The target was a bacterial ATP-dependent DNA ligase family profile domain-containing protein, possibly just one domain of it.

Target sequence: MARKQQARPSGYVLFDVVYEDGTQTSNRKVPATELGGLDGDAPARTIIEDQDQKIAEMSGNRRSRIKSLARAGKAKVKAAS

Starting nanobody, numbered sequentially along the chain: QVQLVESGGGLVQAGGSLRLSCAASGRLSEQKFNGWFRQAPGKEREFVAVVDSKFQVADYAHSVKGRFTISRDNAKNTVYLQMNSLKPEDTAVYYCAVKDDWKKEKKTFYWGQGTQVTVSS

Every structure and binding outcome here is a prediction from a modeled interface, and none was measured.

## Candidate 1: positions 50 and 55

Changing V to I at position 50 and F to I at position 55, both in the nanobody's CDR2, was predicted to weaken binding sharply. In the starting design, V50 rested against I55 and M58 in a helical stretch of the target, while F55 lay against the target's Y12, P31 and Q51. The model could not place the mutant with confidence, so there were no new contacts to inspect. Isoleucine is bulkier than valine and lacks the flat ring of phenylalanine, so either mutation could have spoiled the fit.

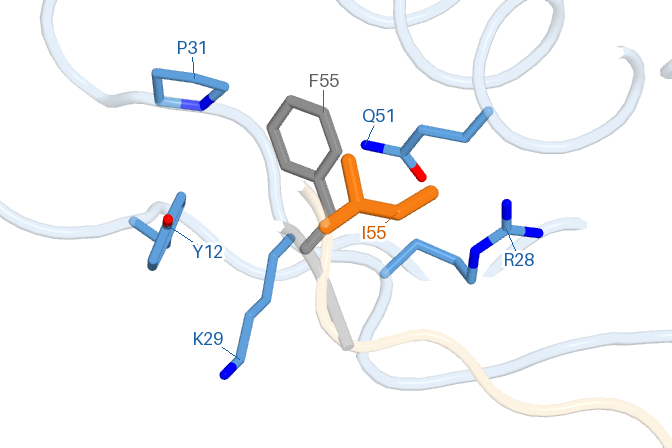
F to I at position 55, with the variant laid onto the earlier pose near target Y12, R28, K29, P31 and Q51; in close-ups the old side chain is gray, the new one orange and the target's residues blue. In every panel, a dashed line is a polar contact in that particular model; the text counts only contacts that most of the models share.

## Candidate 2: position 59

With D to I at position 59 in CDR2, the nanobody was far less likely to bind, by the model. The aspartate had only grazed the target's I55, S59 and N61, yet replacing it left no reliable pose. Such light contacts did not explain so large a drop, although a branched hydrophobic residue may have been a poor match for this partly polar edge of the site.

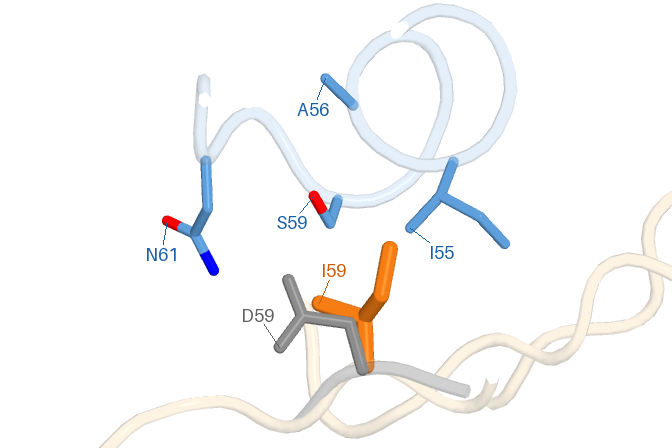
D to I at position 59, laid onto the earlier pose beside target I55, A56, S59 and N61.

## Candidate 3: positions 56 and 58

Two CDR2 mutations, Q to G at position 56 and A to T at position 58, were together predicted to stabilize the complex. The binder's Q56 had brushed the target's K29, and neither new residue kept a consistent contact with the target, so direct interactions did not account for the gain. Glycine permits backbone angles that other residues resist and threonine favors extended strands, so the pair may have helped CDR2 hold a useful shape. This became the parent sequence.

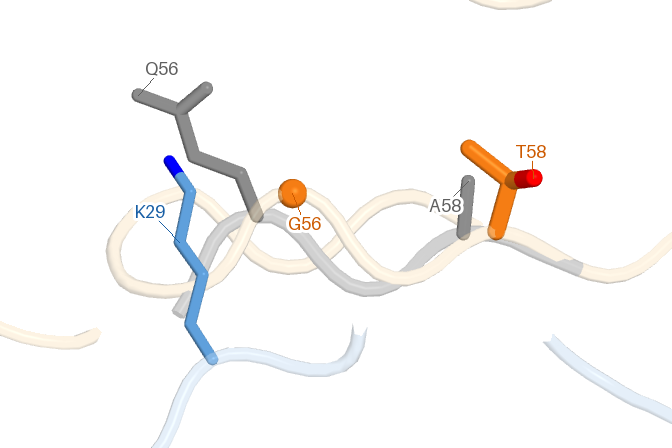
Q to G at position 56 and A to T at position 58, with target K29.

## Candidate 4: positions 55 and 97

The combination of F to D at position 55 and A to L at position 97 in CDR3 scored far below the parent sequence. No trustworthy pose emerged. Aspartate put a small, charged group where a ring had covered the target's Y12, P31 and Q51, and leucine added bulk where alanine had just reached the target's M58. Lost packing and crowding were both plausible causes.

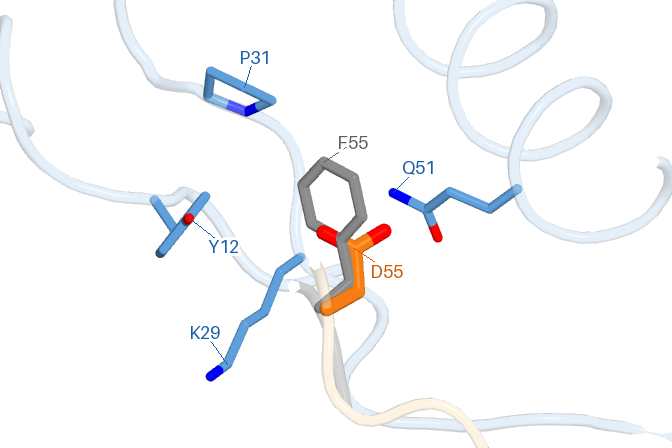
F to D at position 55, laid onto the earlier pose among target Y12, K29, P31 and Q51.

## Candidate 5: positions 57 and 109

Mutating V to F at position 57 in CDR2 and F to V at position 109 in CDR3 was predicted to weaken binding. The new ring at 57 kept valine's contacts with the target's R28 and I55 and also reached T25. At 109, however, valine fell short of the target's M58, which the phenylalanine had touched, and the binder's D59 lost a hydrogen bond to the target's S59. The extra reach at 57 apparently did not make up for these losses.

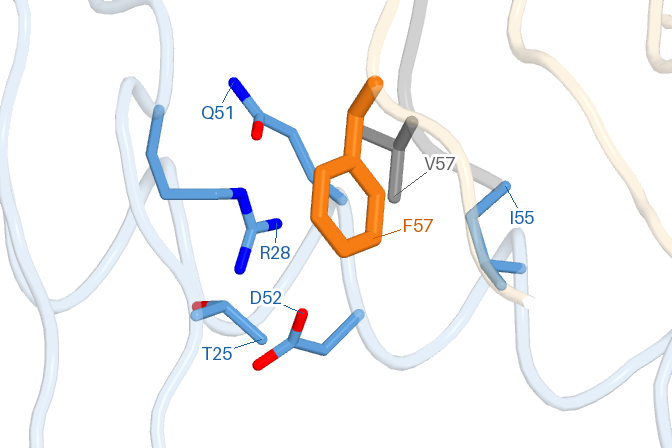
V to F at position 57, with target T25, R28, Q51, D52 and I55.

## Candidate 6: positions 33 and 57

A nanobody carrying F to M at position 33 in CDR1 and V to E at position 57 was predicted to bind more tightly. Methionine took over phenylalanine's contacts with the target's K54 and I55. Glutamate stayed against the target's R28 and I55 while forming salt bridges with R28 and R63, and the backbone of the binder's T58 gained a hydrogen bond to R63.

There were costs: the new acid sat near the target's negatively charged D52, and the binder's D59 lost its hydrogen bond to the target's S59. Pairing a carboxylate with the arginines seemed the likeliest source of the gain, though neither mutation was tested alone. Both were carried into the new parent sequence.

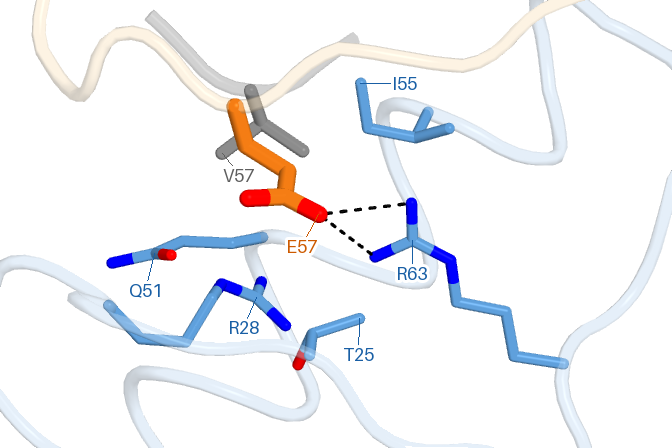
V to E at position 57, with target T25, R28, Q51, I55 and R63.

## Candidate 7: positions 55 and 57

Together, F to L at position 55 and E to D at position 57 were predicted to destabilize the complex severely. Leucine still met the target's Y12 and Q51 but missed K29 and P31, both of which the ring had touched. Aspartate preserved the salt bridges to the target's R28 and R63, but being a carbon shorter, it no longer nestled against I55 or R63. With the charge pairing intact, reduced packing was the likelier problem.

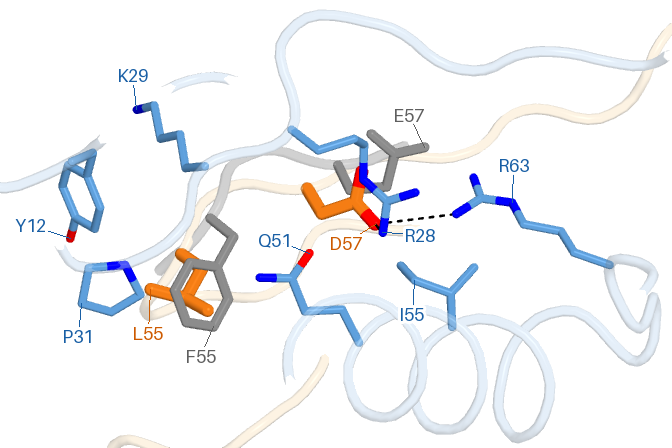
E to D at position 57 and F to L at position 55, with target Y12, R28, K29, P31, Q51, I55 and R63.

## Candidate 8: positions 34 and 59

Swapping N to I at position 34 in CDR1 and D to E at position 59 left predicted binding about the same. Residue 34 only skimmed the target's M58 in either form. Glutamate at 59 kept aspartate's contact with the target's I55 and added a salt bridge to R63. Elsewhere, the binder's K107 settled against the target's E57, and the binder's R72 came near the similarly charged target K29. That repulsion may have offset the gains, or R63 may have had little use for another acidic partner. The parent sequence was kept.

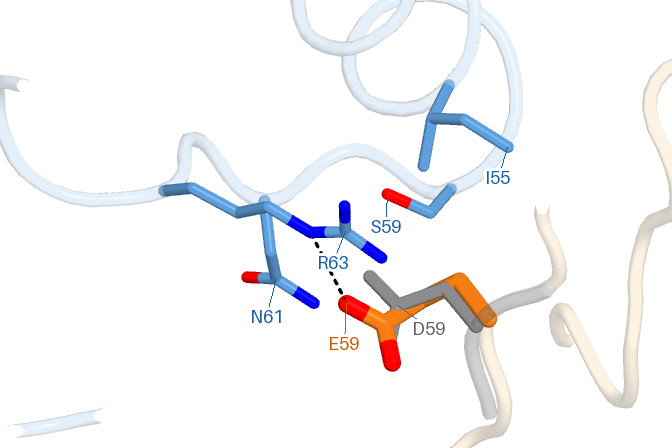
D to E at position 59, with target I55, S59, N61 and R63.

## Candidate 9: positions 33 and 59

Next came M to L at position 33 and D to G at position 59, which scored far below the parent sequence. Leucine touched the target's K54 and M58, where methionine had touched K54 and I55, and glycine retained only a trace of aspartate's contact with I55. The target's R63 also lost its salt bridge and packing with the binder's E57, along with its hydrogen bond to the T58 backbone. A looser hold on both I55 and R63 could explain the drop, though it could not be assigned to one mutation.

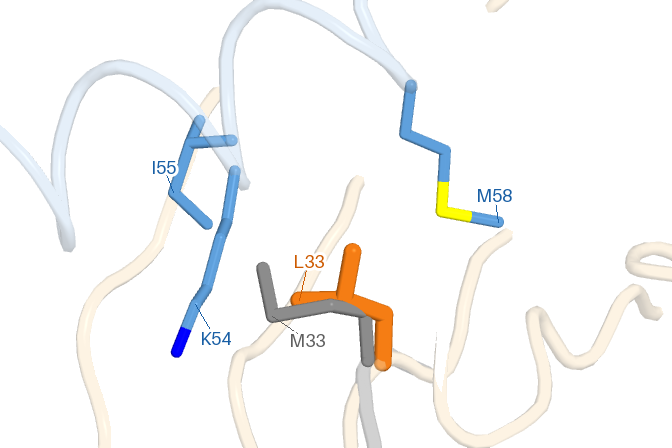
M to L at position 33, with target K54, I55 and M58.

## Candidate 10: positions 50 and 99

With V to W at position 50 and K to F at position 99 in CDR3, the nanobody became far less likely to bind, by the model. Its position on the target was too uncertain to interpret. Tryptophan may have been too large for the space valine filled against the target's I55 and M58, and phenylalanine could not replace lysine's salt bridge to the target's E57.

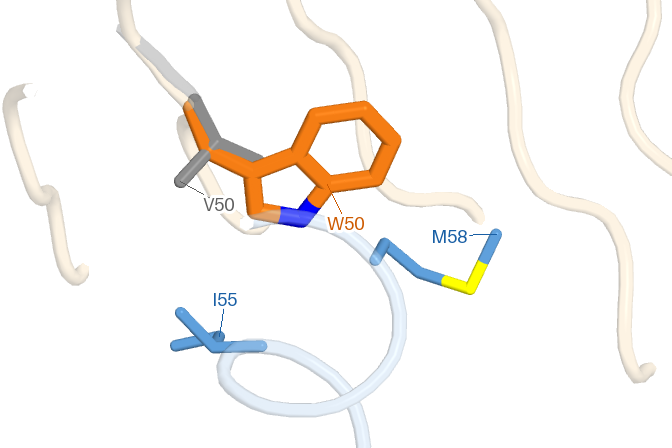
V to W at position 50, with target I55 and M58.

## Candidate 11: position 28

A single CDR1 mutation, L to T at position 28, was predicted to strengthen binding. Neither residue made lasting contact with the target, but the nearby Q31 of the binder gained a hydrogen bond to the target's K54. The benefit was probably indirect, with the smaller, polar threonine letting the loop present Q31 more favorably. This candidate became the parent sequence.

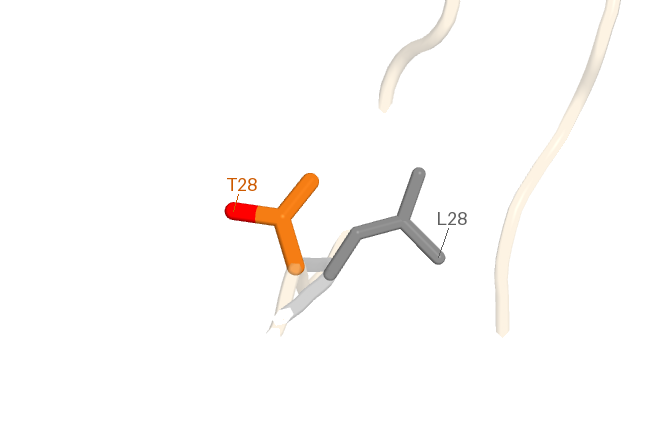
L to T at position 28, with no target residue close enough to be drawn.

## Candidate 12: position 55

Changing F to P at position 55 was predicted to destabilize the complex substantially. Proline touched the target's Y12 and K29 but gave up P31 and Q51. The binder's Q31 also lost its hydrogen bond to the target's K54, and its M33 and F47 slipped off the target's M58. A new hydrogen bond from the binder's E57 to the target's K29 backbone was evidently not enough. Proline's small ring and constrained backbone may have shifted how the whole nanobody sat.

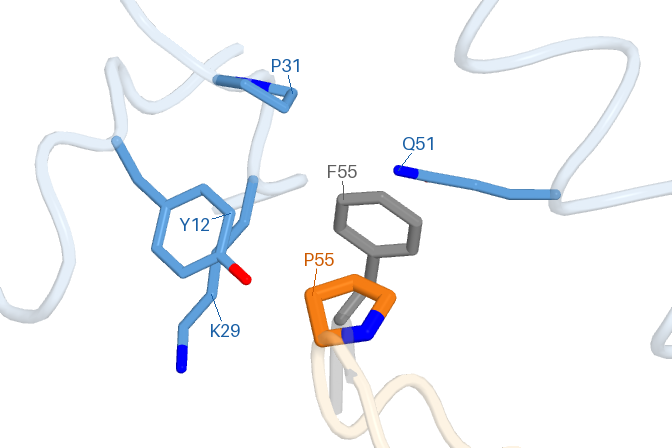
F to P at position 55, with target Y12, K29, P31 and Q51.

## Candidate 13: position 52

The mutant with D to N at position 52 in CDR2 was predicted to bind more weakly. Aspartate had lightly touched the target's Q51 and I55, whereas asparagine had no persistent contact. The binder's Q31 still met the target's K54 but without its hydrogen bond. The binder's E57 moved away from the target's D52, easing a repulsion, yet also stopped resting against R63. These scattered changes suggested that the aspartate helped position its neighbors.

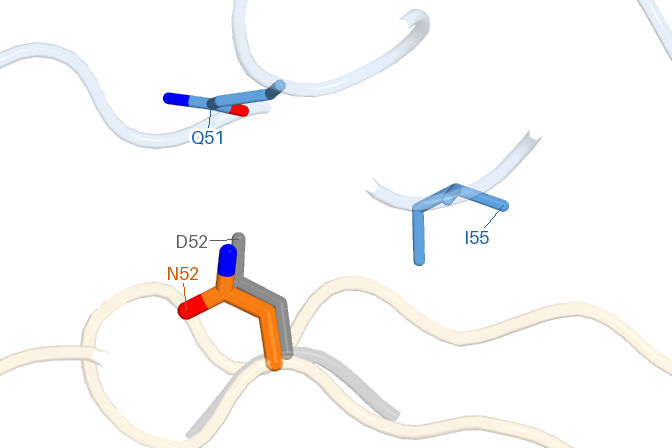
D to N at position 52, with target Q51 and I55.

## Candidate 14: positions 99 and 109

In CDR3, K to I at position 99 and F to R at position 109 were predicted to weaken binding greatly. Isoleucine traded lysine's salt bridge with the target's E57 for contact with M58, while arginine abandoned phenylalanine's hold on M58. The binder's Q31 lost its hydrogen bond too. The binder's K107 formed a salt bridge with the target's E57, but this substitute did not rescue the candidate.

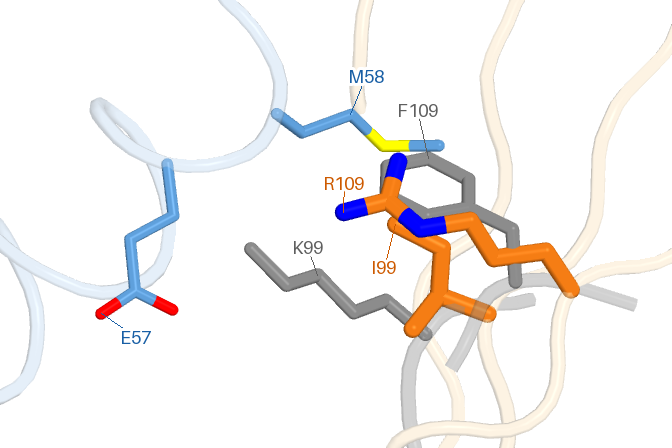
K to I at position 99 and F to R at position 109, with target E57 and M58.

## Candidate 15: positions 106 and 107

A candidate with K to V at position 106 and K to S at position 107, both in CDR3, scored about level with the parent sequence. Neither position consistently engaged the target before or after. The binder's D101 came near the target's E57, another acid, with no clear net cost. These lysines appeared dispensable, but the mutations were not carried forward.

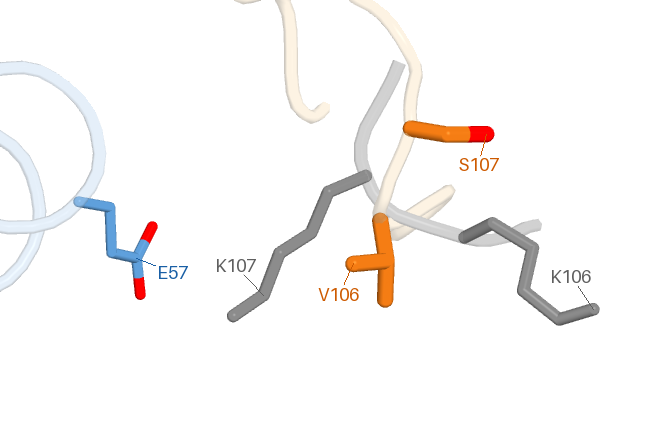
K to S at position 107 and K to V at position 106, with target E57.

## Candidate 16: positions 99 and 107

Pairing K to I at position 99 with K to S at position 107 made the nanobody much less likely to bind, by the model. Isoleucine lay against the target's E57 and M58 but could not form a salt bridge, and residue 107 stayed clear of the target. The target's K54 gained a salt bridge to the binder's D52 and hydrogen-bonded to the Q31 backbone instead of its side chain, while the binder's W102 reached the target's Q53. Because serine at 107 had been tolerated in candidate 15, position 99 was the likelier cause.

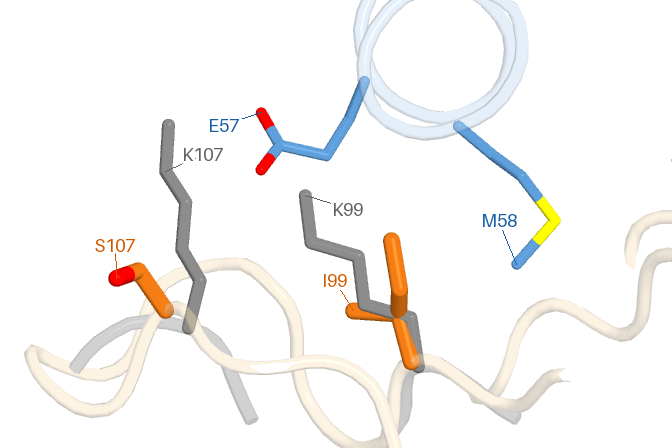
K to I at position 99 and K to S at position 107, with target E57 and M58.

## Candidate 17: position 99

On its own, K to I at position 99 was predicted to make the nanobody bind far more weakly. Contact with the target's M58 again replaced the salt bridge to its E57. The binder's Q31 also lost its hydrogen bond to the target's K54, and its F55 lost touch with the target's K29. This mutation alone was therefore enough to produce a drop like those of candidates 14 and 16, probably because hydrophobic contact could not stand in for the charge pair.

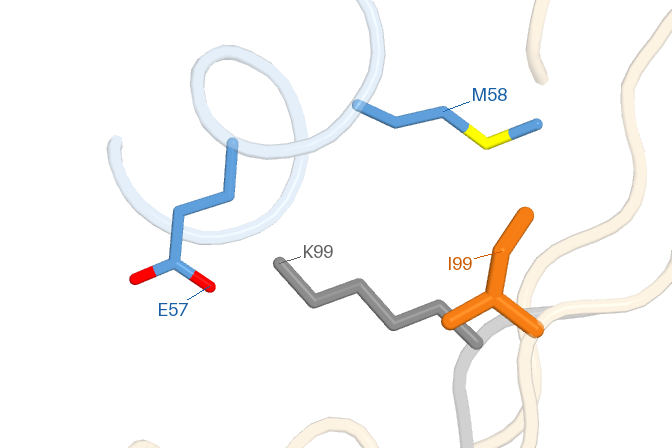
K to I at position 99, with target E57 and M58.

## Candidate 18: position 55

The lone mutation F to L at position 55 scored far below the parent sequence. As in candidate 7, leucine kept the target's Y12 and Q51 but missed K29 and P31. The binder's D52 gained a hydrogen bond to the target's Q51, but its Q31, M33 and V50 lost their respective interactions with the target's K54, M58 and I55. Hydrophobicity alone seemed insufficient here, and the breadth of the aromatic ring probably mattered. The result also meant that candidate 7 said little about aspartate at 57.

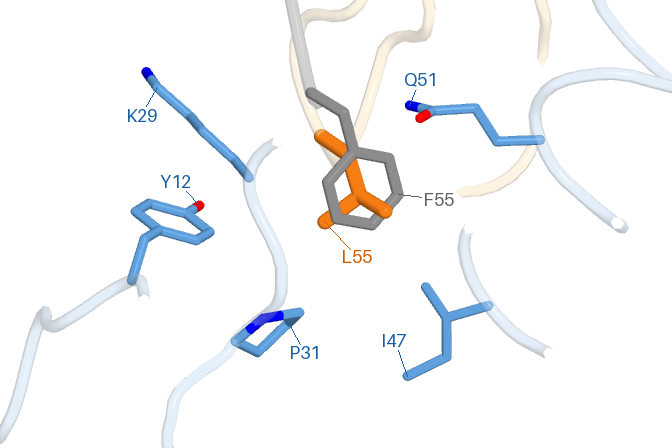
F to L at position 55, with target Y12, K29, P31, I47 and Q51.

## Candidate 19: position 102

Mutating W to F at position 102 in CDR3 was predicted to leave the stability of the complex essentially unchanged. Tryptophan had leaned on the target's K54 and E57, and phenylalanine made no sustained contact. Those interactions apparently contributed little, a reminder that a residue can touch the target without anchoring the binder. The parent sequence stayed as it was.

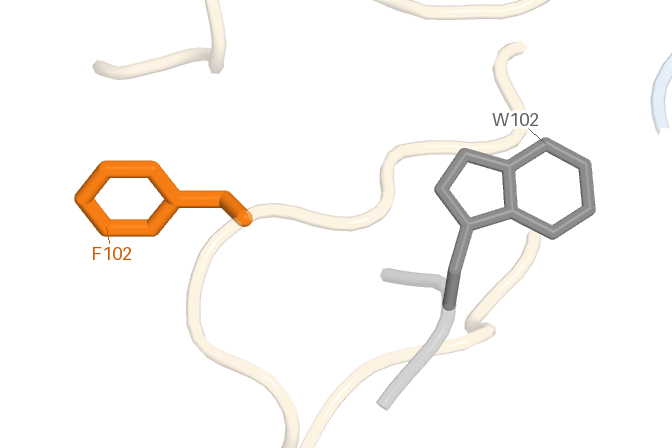
W to F at position 102, with the old binder laid onto the new pose and no target residue close enough to be drawn.

## The resulting design

The best design overall was candidate 11, which carried L to T at position 28, F to M at position 33, Q to G at position 56, V to E at position 57 and A to T at position 58. It was predicted to bind far more tightly than the starting nanobody, with a confidently modeled interface.

Final sequence: QVQLVESGGGLVQAGGSLRLSCAASGRTSEQKMNGWFRQAPGKEREFVAVVDSKFGETDYAHSVKGRFTISRDNAKNTVYLQMNSLKPEDTAVYYCAVKDDWKKEKKTFYWGQGTQVTVSS

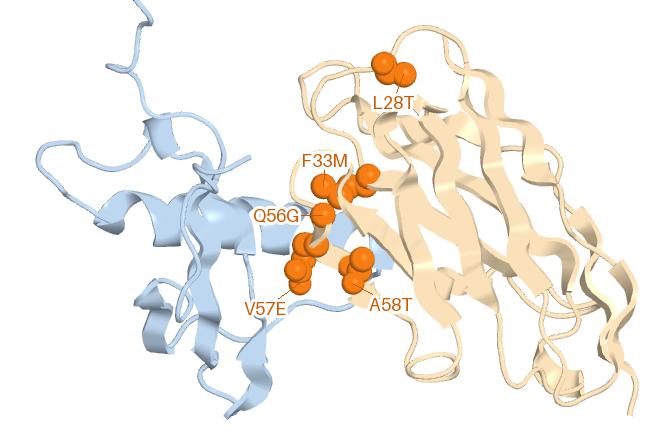
The whole final complex, with the target in pale blue, the binder in pale orange and the side chains that differ from the start as orange spheres.

## What the predictions favored

The predictions favored a hydrophobic center over the target's helical I55 and M58, supplied by the binder's M33, F37, F47, V50 and F109. Beside it, they favored phenylalanine at binder position 55, spanning the target's Y12, K29, P31 and Q51, with the backbone of the binder's K54 hydrogen-bonded to Y12. Every replacement at 55 scored far lower, including leucine and proline tested alone.

Around that center, the model preferred complementary charges: lysine at binder position 99 for the target's E57, and glutamate at binder position 57 for the target's R28 and R63, though that glutamate arrived with another mutation. It also favored keeping acids at binder positions 52 and 59, with either aspartate or glutamate tolerated at 59. The binder's T28 appeared to help its Q31 reach the target's K54, and the G56 and T58 pair may have supported the shape of CDR2. Binder positions 102, 106 and 107 tolerated the changes tried.

By these predictions, the clearest things to avoid were losing the ring at binder position 55, making 99 or 59 hydrophobic, and neutralizing 52. Enlarging V50 or A97 and replacing F109 also looked unfavorable, although those changes were only tested alongside other mutations.